The target is a bacterial enzyme of the catechol 2,3-dioxygenase-like lactoylglutathione lyase family.

Target sequence: MNITHVRLLTVPVSDQDAAKTFYADRLGFEVVTDQSMGPVRWLQVAPKGAQTSVVLADHMPGVTPGSVQGLILETSDLDGDCERLREAGVEVDGPQDLPWGRQATLTDPDGNGLVLAER

Starting minibinder sequence: SNKYEEFMNALLTYFLPEFKAEEVLEMFESIVKIEDEELMRELIKQTLRRISREKIEEVLDLIEEEEDEELYELVMEILEEIQ

In silico complex, binder last:
């Protein structure tokens, strides 16, 4: 097998503008591409320097907005990130100490599940 | 890498099968604005290969209704190249 990495992940959303605000402005992701072709808007975001992008897609056939769980994001300052998110009005559960490290959980505007993990 | 490659693959593979003729026309109207003529023509060609003859006829009817002669001639030219 010669697979090298995950290039893209699709996160299903119902409102791409709200999702853009959450991922870019609240989580600090960079907007890689935000372009339209016909009725489709391609909204691709990623943490700075990441190899893997997240596509915030609406109208995906057979996929319900908010249906993704367990998207794990690594952070170097979990306490600071949780504080910043709460000040912006984002509900965050944690931080919690677990056998594999510290983490906090939250959801995006559609209920997609996110984990912030710190080593 | 090419910012259009990932988007175009998703468009042709995941979104296009669900498009109505009006949405295909809207897509063509976006594609013709691409400055790279070779890429623009290739995208129209790939779209036409992936939709039914009935849908192609519906799209052509819509182009005629909008009186977009330039787009109509382009689509007809590319259809001839496919054969």
């Amino acid at each position: 097998m010669n697979i090298t990495h995950v290039r893209l992940l699709t996160v299903p959303v119902s409102d791409q503008d709200a999702a853009k605000t959450f991922y870019a402005d609240r989580l600090g992701f960079e907007v890689v591409t935000d372009q339209s072709m016909g009725p489709v808007r391609w909204l691709q975001v990623a943490p700075k320097g990441a190899q893997t992008s997240v596509v915030l897609a609406d109208h995906m056939p057979g996929v319900t907005p908010g249906s993704v769980q367990g998207l794990i994001l690594e952070t170097s300052d979990l306490d600071g990130d949780c504080e910043r998110l709460r000040e912006a009005g984002v509900e965050v559960d944690g931080p919690q100490d677990l056998p594999w490290g510290r983490q906090a959980t939250l959801t995006d505007p559609d209920g997609n599940g996110l984990v912030l993990a710190e080593r | 890498s090419n910012k259009y490659e990932e988007f175009m693959n998703a468009l042709l593979t995941y979104f296009l099968p669900e498009f109505k003729a009006e949405e295909v026309l809207e897509m063509f109207e976006s594609i013709v604005k691409i400055e790279d003529e070779e890429l623009m023509r290739e995208l129209i060609k790939q779209t036409l290969r992936r939709i039914s003859r009935e849908k192609i006829e519906e799209v052509l009817d819509l182009i005629e209704e909008e009186e977009d002669e330039e787009l109509y001639e382009l689509v007809m030219e590319i259809l001839e190249e496919i054969q």

None of these binders has been made or assayed, and all structures and binding effects are predictions.

The first variant carries S30->R in helix 2 of the binder, where serine rests against target M37 and hydrogen bonds to the backbone of G38. Predicted affinity falls, so the starting design remains the parent sequence. The arginine cannot be placed reliably, but a long side chain may fit poorly so close to the target backbone.

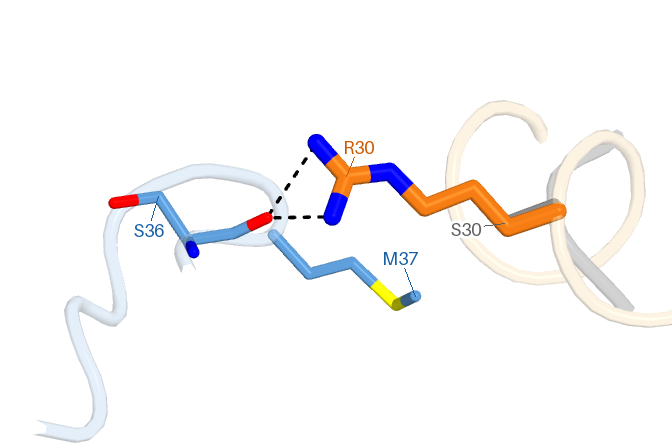
S30->R near target S36 and M37, with the old side chain gray, the new one orange and target residues blue. Throughout, dashed lines are the polar contacts of just the one model drawn; the text counts only contacts that most of the models share.

In helix 1, E6->I replaces a glutamate that forms a salt bridge with target R7, touches L8 and hydrogen bonds to Q44. The modelled interaction is about as strong as before, and glutamate stays. Isoleucine only grazes target R7, L8 and W42, while binder E18 gains a contact with target P61 that may offset the loss.

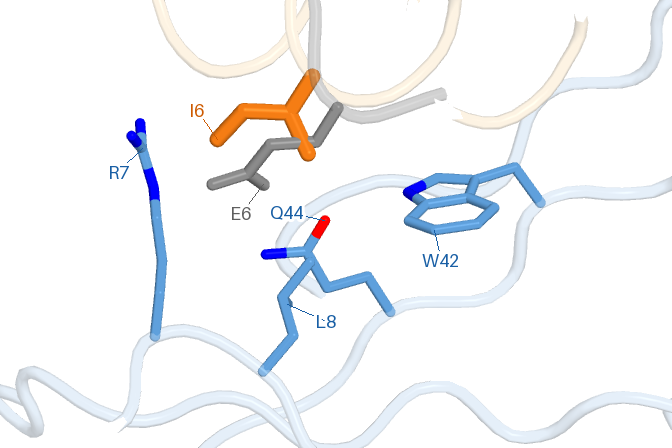
E6->I beside target R7, L8, W42 and Q44.

The change F15->Y adds a hydroxyl to a helix 1 ring that lies against target V40 and M60. This variant is predicted to bind more tightly and becomes the parent sequence. Tyrosine keeps both contacts and reaches P61, while binder Y14 and E18 meet target M60 and P61, respectively. The helix appears to sit better against this target loop.

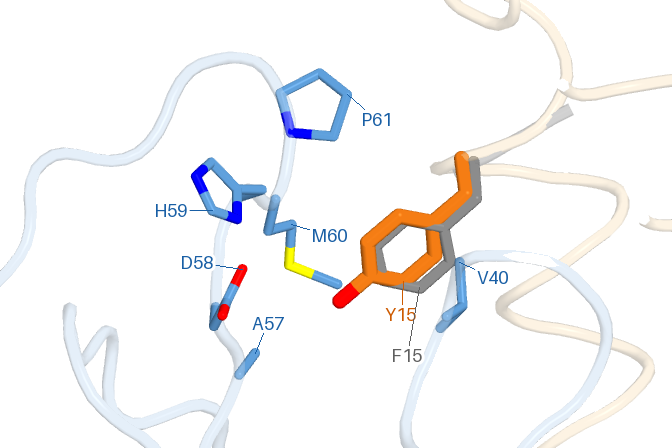
F15->Y with target V40 and residues A57 to P61.

E26->W puts a large aromatic group in helix 2, where glutamate touches target G38 and P39. Predicted affinity hardly moves, and the change is not kept. Tryptophan meets the same two residues, suggesting that this loop offers little extra surface to bury.

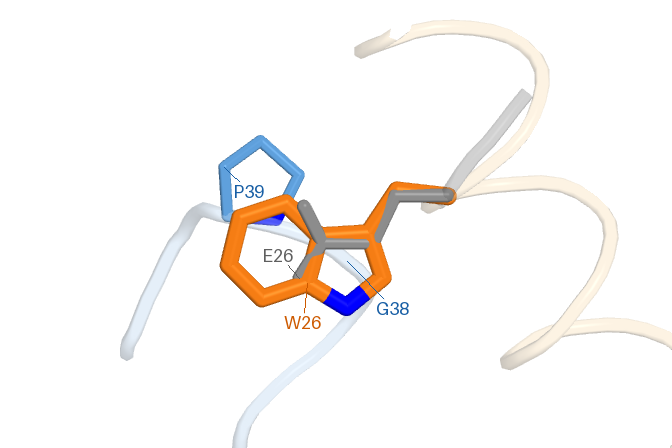
E26->W next to target G38 and P39.

The pair L11->A + E18->D shortens two helix 1 side chains: a leucine lying on target M37 and V40, and a glutamate touching P61. The calculation disfavors the pair, and it is dropped. Neither new residue has a dependable modelled position. Lost hydrophobic packing at binder position 11 is a plausible cause, although the two changes cannot be separated.

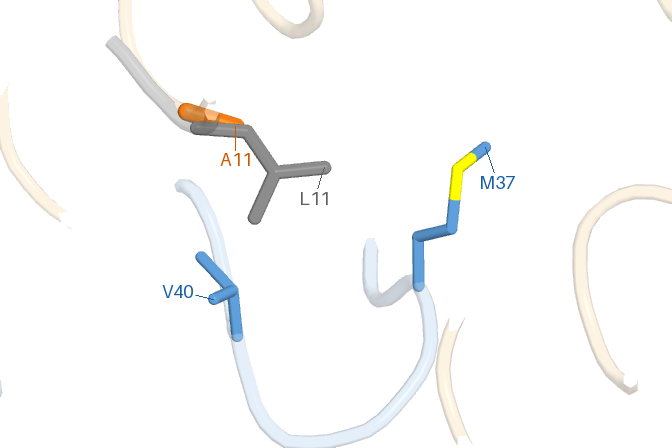
L11->A with target M37 and V40.

In E6->D + F7->M, the binder's glutamate starts out against target R7, L8 and Q44, and its phenylalanine against Q35, S36, M37, V40 and W42. The modelled interaction gets stronger, and both changes enter the parent sequence. Aspartate retains the R7 salt bridge and the L8 contact, methionine lies on M37 and W42, and binder Y4 now reaches target M37. A flexible chain may suit this site better than a rigid ring, though either change could account for the gain.

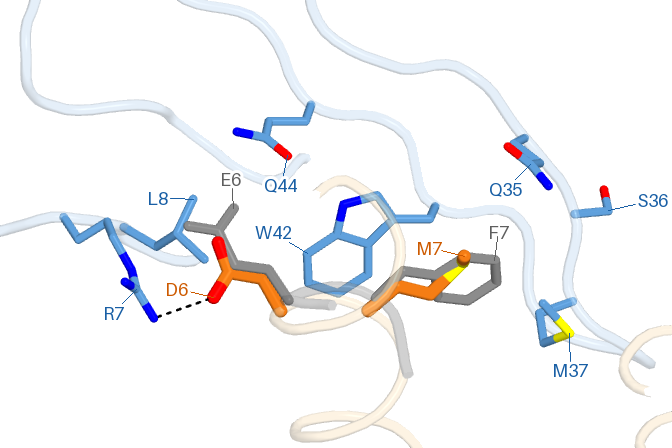
E6->D + F7->M among target R7, L8, M37 and W42.

Next, L11->V + Y15->S alters the binder leucine on target M37 and V40 and the tyrosine on V40, M60 and P61. The variant is predicted to bind more weakly and is set aside. Valine reaches only V40, and serine merely brushes V40 and H59. Although binder Y4 gains a hydrogen bond to target Q35, the smaller residues probably cover too little nonpolar surface.

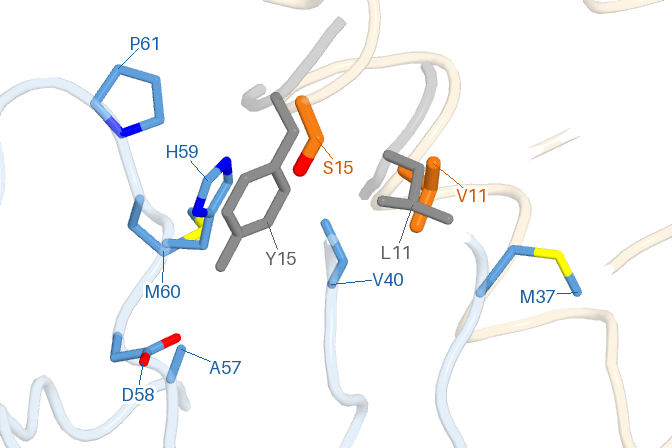
L11->V + Y15->S facing target M37, V40, H59, M60 and P61.

Y15->L + E23->S replaces that same tyrosine along with a helix 2 glutamate touching target P39. Predicted affinity falls, leaving the parent sequence as it is. Serine still touches P39, but leucine meets V40 and H59 without reaching M60 or P61. Binder Y14 also loses target M60, and binder E26 loses P39. Poorer coverage of the M60 loop is a likely contributor.

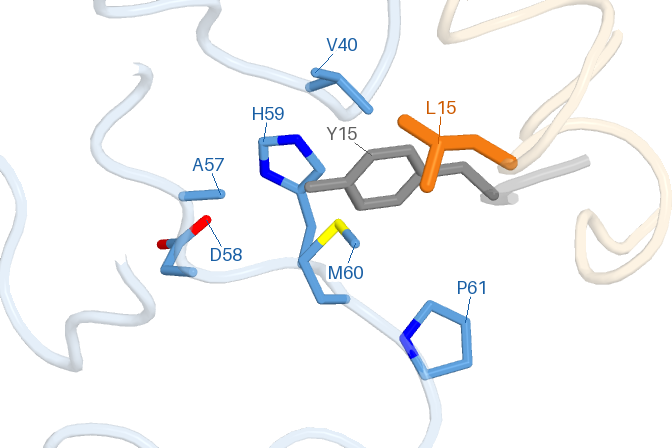
Y15->L with target V40 and residues A57 to P61.

At I31->M, the original helix 2 residue makes only glancing contact with target M37. The calculation shows no clear preference, so isoleucine stays. Methionine settles more fully against M37, but the added contact brings no evident benefit.

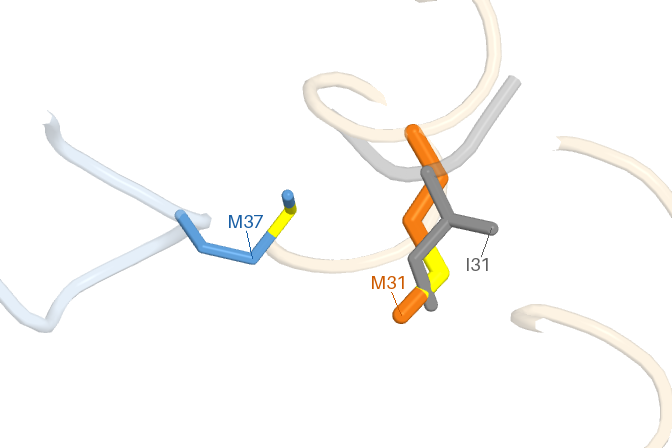
I31->M beside target M37.

E26->S + S30->D changes the binder glutamate on target G38 and P39, together with the serine that touches M37 and bonds to the G38 backbone. Predicted affinity is essentially level, and neither change is retained. The new serine touches only G38, while aspartate preserves both interactions of position 30. A short hydrogen-bonding residue seems sufficient there.

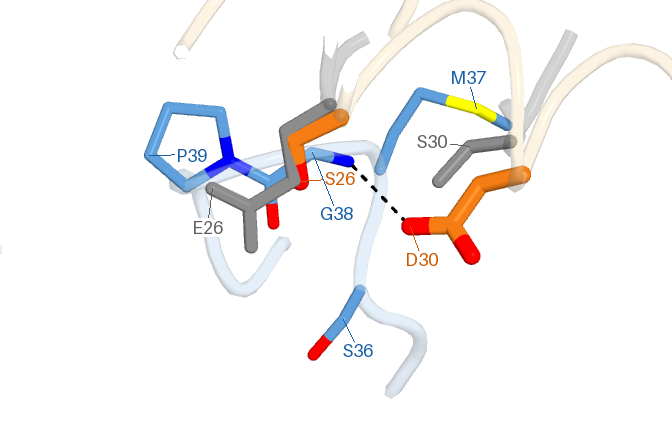
E26->S + S30->D along target S36 to P39.

M7->V places a shorter, branched residue where the binder's methionine meets target M37 and W42. The modelled interaction is little altered, and methionine remains. Valine keeps both partners, although binder F19 loses target V40. The site apparently accepts more than one nonaromatic hydrophobic shape.

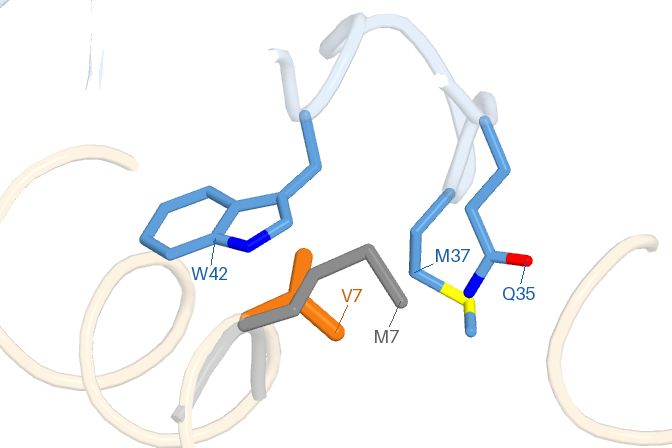
M7->V near target Q35, M37 and W42.

Y4->A + M7->Y removes a binder ring resting on target M37 and introduces one where methionine touches M37 and W42. Predicted affinity falls sharply, and the pair is discarded. Alanine makes no lasting contact. The new tyrosine meets Q35, M37 and W42 and hydrogen bonds to the M37 backbone, while binder K3 and I31 gain contacts with target V32 and M37. These gains do not explain the result; losing Y4, accommodating a ring at position 7, or both may be costly.

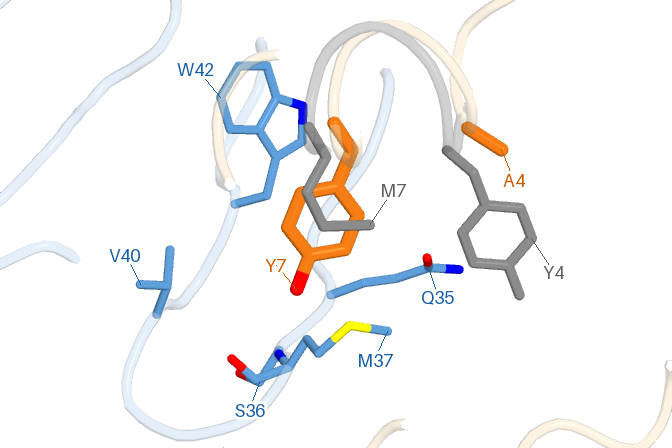
Y4->A + M7->Y with target Q35, M37, V40 and W42.

M8->Q makes a helix 1 residue that lies against target M37 polar. This variant is predicted to bind about as well as the parent sequence, which is kept. Glutamine has no stable target partner, and binder Y4 shifts from target M37 to Q35. The contact from position 8 therefore seems dispensable.

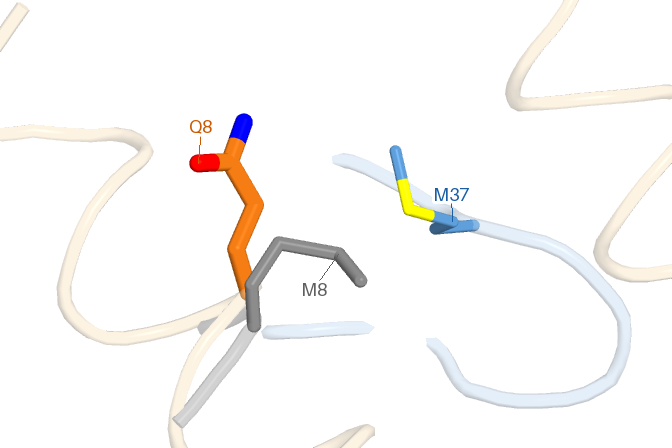
M8->Q next to target M37.

A10->I enlarges a helix 1 alanine facing target W42. Predicted affinity rises, and isoleucine joins the parent sequence. It still contacts W42, probably covering more of the indole ring. Elsewhere, binder D6 packs against target R7, binder M7 reaches target Q35, and binder Y15 hydrogen bonds to the backbone of target D58, suggesting that the whole helix seats better.

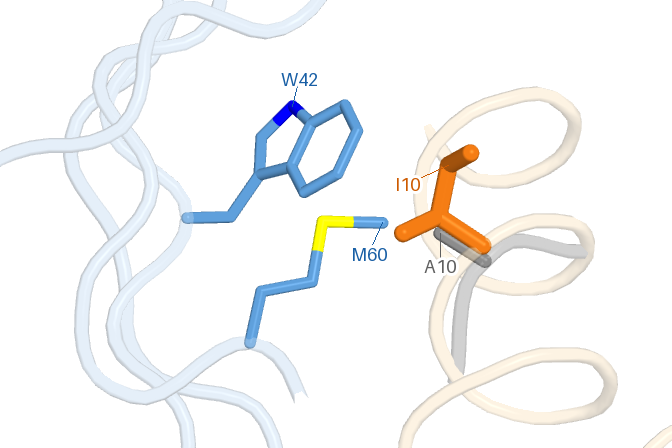
A10->I with target W42 and M60.

Y15->L + M27->L + S30->F spans both contacting helices. Binder Y15 touches target V40 and H59 to P61 and bonds to D58; binder M27 skims target M37 to P39; and binder S30 touches M37 and bonds to G38. The calculation strongly disfavors the combination, which is not carried forward. L15 loses P61 and the D58 bond, L27 remains in faint contact, and F30 meets Q35 and M37 without the G38 bond. Binder Y4 also loses target M37, while binder E5 and D6 give up contacts with R7. The missing backbone hydrogen bonds may explain much of the penalty.

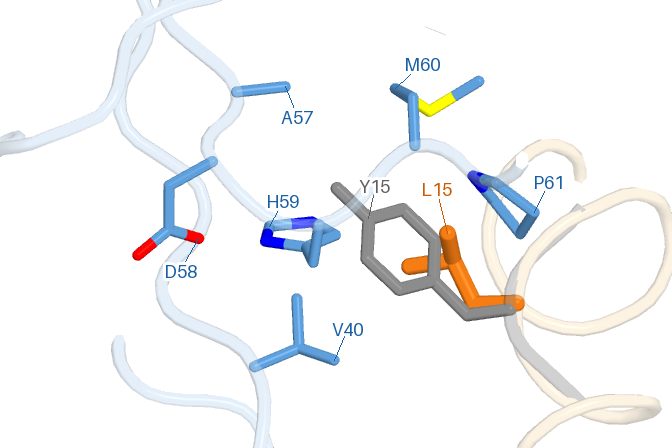
Y15->L beside target V40, D58, H59, M60 and P61.

L11->K introduces a charge where the binder's leucine covers target M37 and V40. The modelled interaction gets much weaker, so leucine stays. Lysine hydrogen bonds to the backbone of both residues but packs only against V40, and binder D6 loses its packing on target R7. Binder I31 and I34 gain contact with M37, yet the cost of partly burying a charge probably dominates.

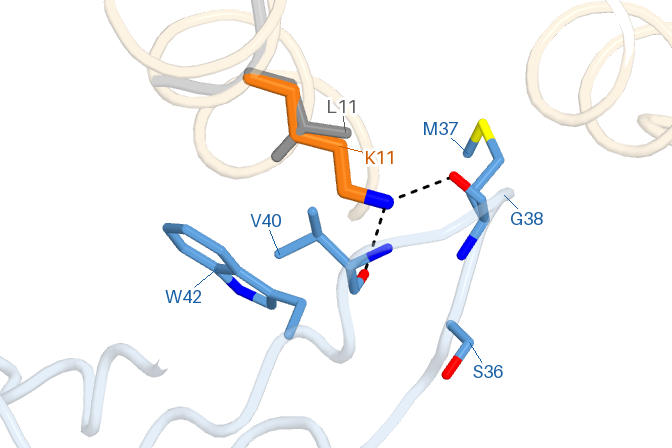
L11->K among target M37, G38, V40 and W42.

L11->I + M27->L + R49->K alters the binder leucine on target M37 and V40, the methionine skimming M37 to P39, and a helix 3 arginine with no persistent target contact. The variant is favored by the calculation and becomes the parent sequence. Isoleucine keeps M37 and V40, L27 now rests against M37, and K49 stays off the interface. A closer hydrophobic fit around M37 is plausible, but no single change can be credited.

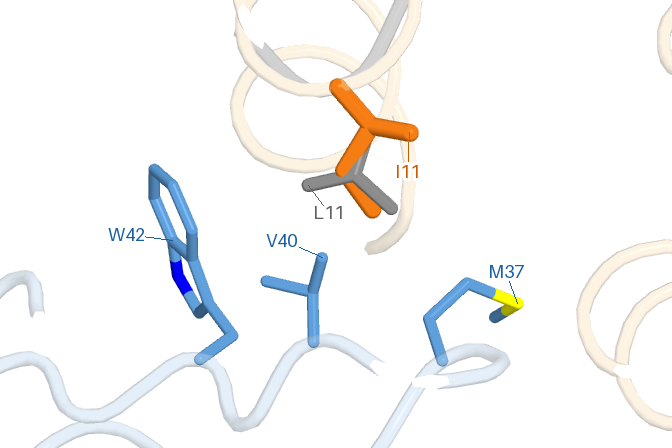
L11->I with target M37, V40 and W42.

The best design of the series carries E6->D + F7->M + A10->I + L11->I + F15->Y + M27->L + R49->K. Its interface is modelled with confidence, and it is predicted to bind far more tightly than the starting design.

Final sequence: SNKYEDMMNIILTYYLPEFKAEEVLELFESIVKIEDEELMRELIKQTLKRISREKIEEVLDLIEEEEDEELYELVMEILEEIQ

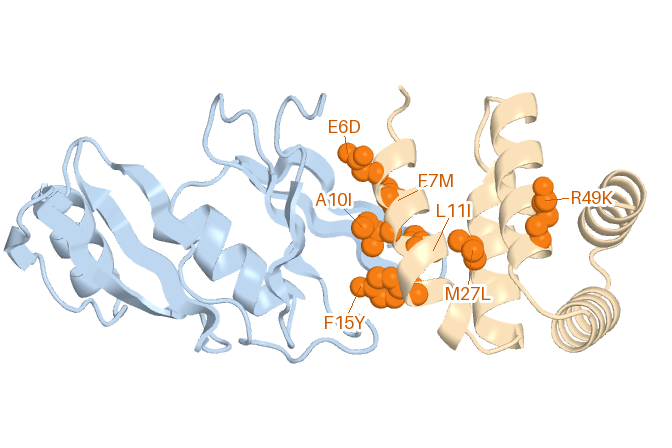
The final complex, with the target pale blue, the binder pale orange and side chains that differ from the start as orange spheres.

Against this target, the predictions favor a binder whose first helix covers M37, V40 and W42 with nonaromatic hydrophobic side chains: methionine or valine at position 7, isoleucine at 10, and isoleucine or leucine at 11. They favor tyrosine at 15, which spans target V40 and the loop from D58 to P61. Aspartate at binder position 6 pairs with target R7, although the salt bridge appears replaceable. In helix 2, leucine at 27 is compatible with packing on target M37, and a short polar residue at 30 preserves the hydrogen bond to G38. Binder positions 8, 26 and 31 tolerate the substitutions tried.

The calculation disfavors lysine at 11 and arginine at 30. On the less direct evidence of combined changes, it also argues against shrinking position 11, replacing Y15 with serine or leucine, placing phenylalanine at 30, and pairing tyrosine at 7 with the loss of Y4.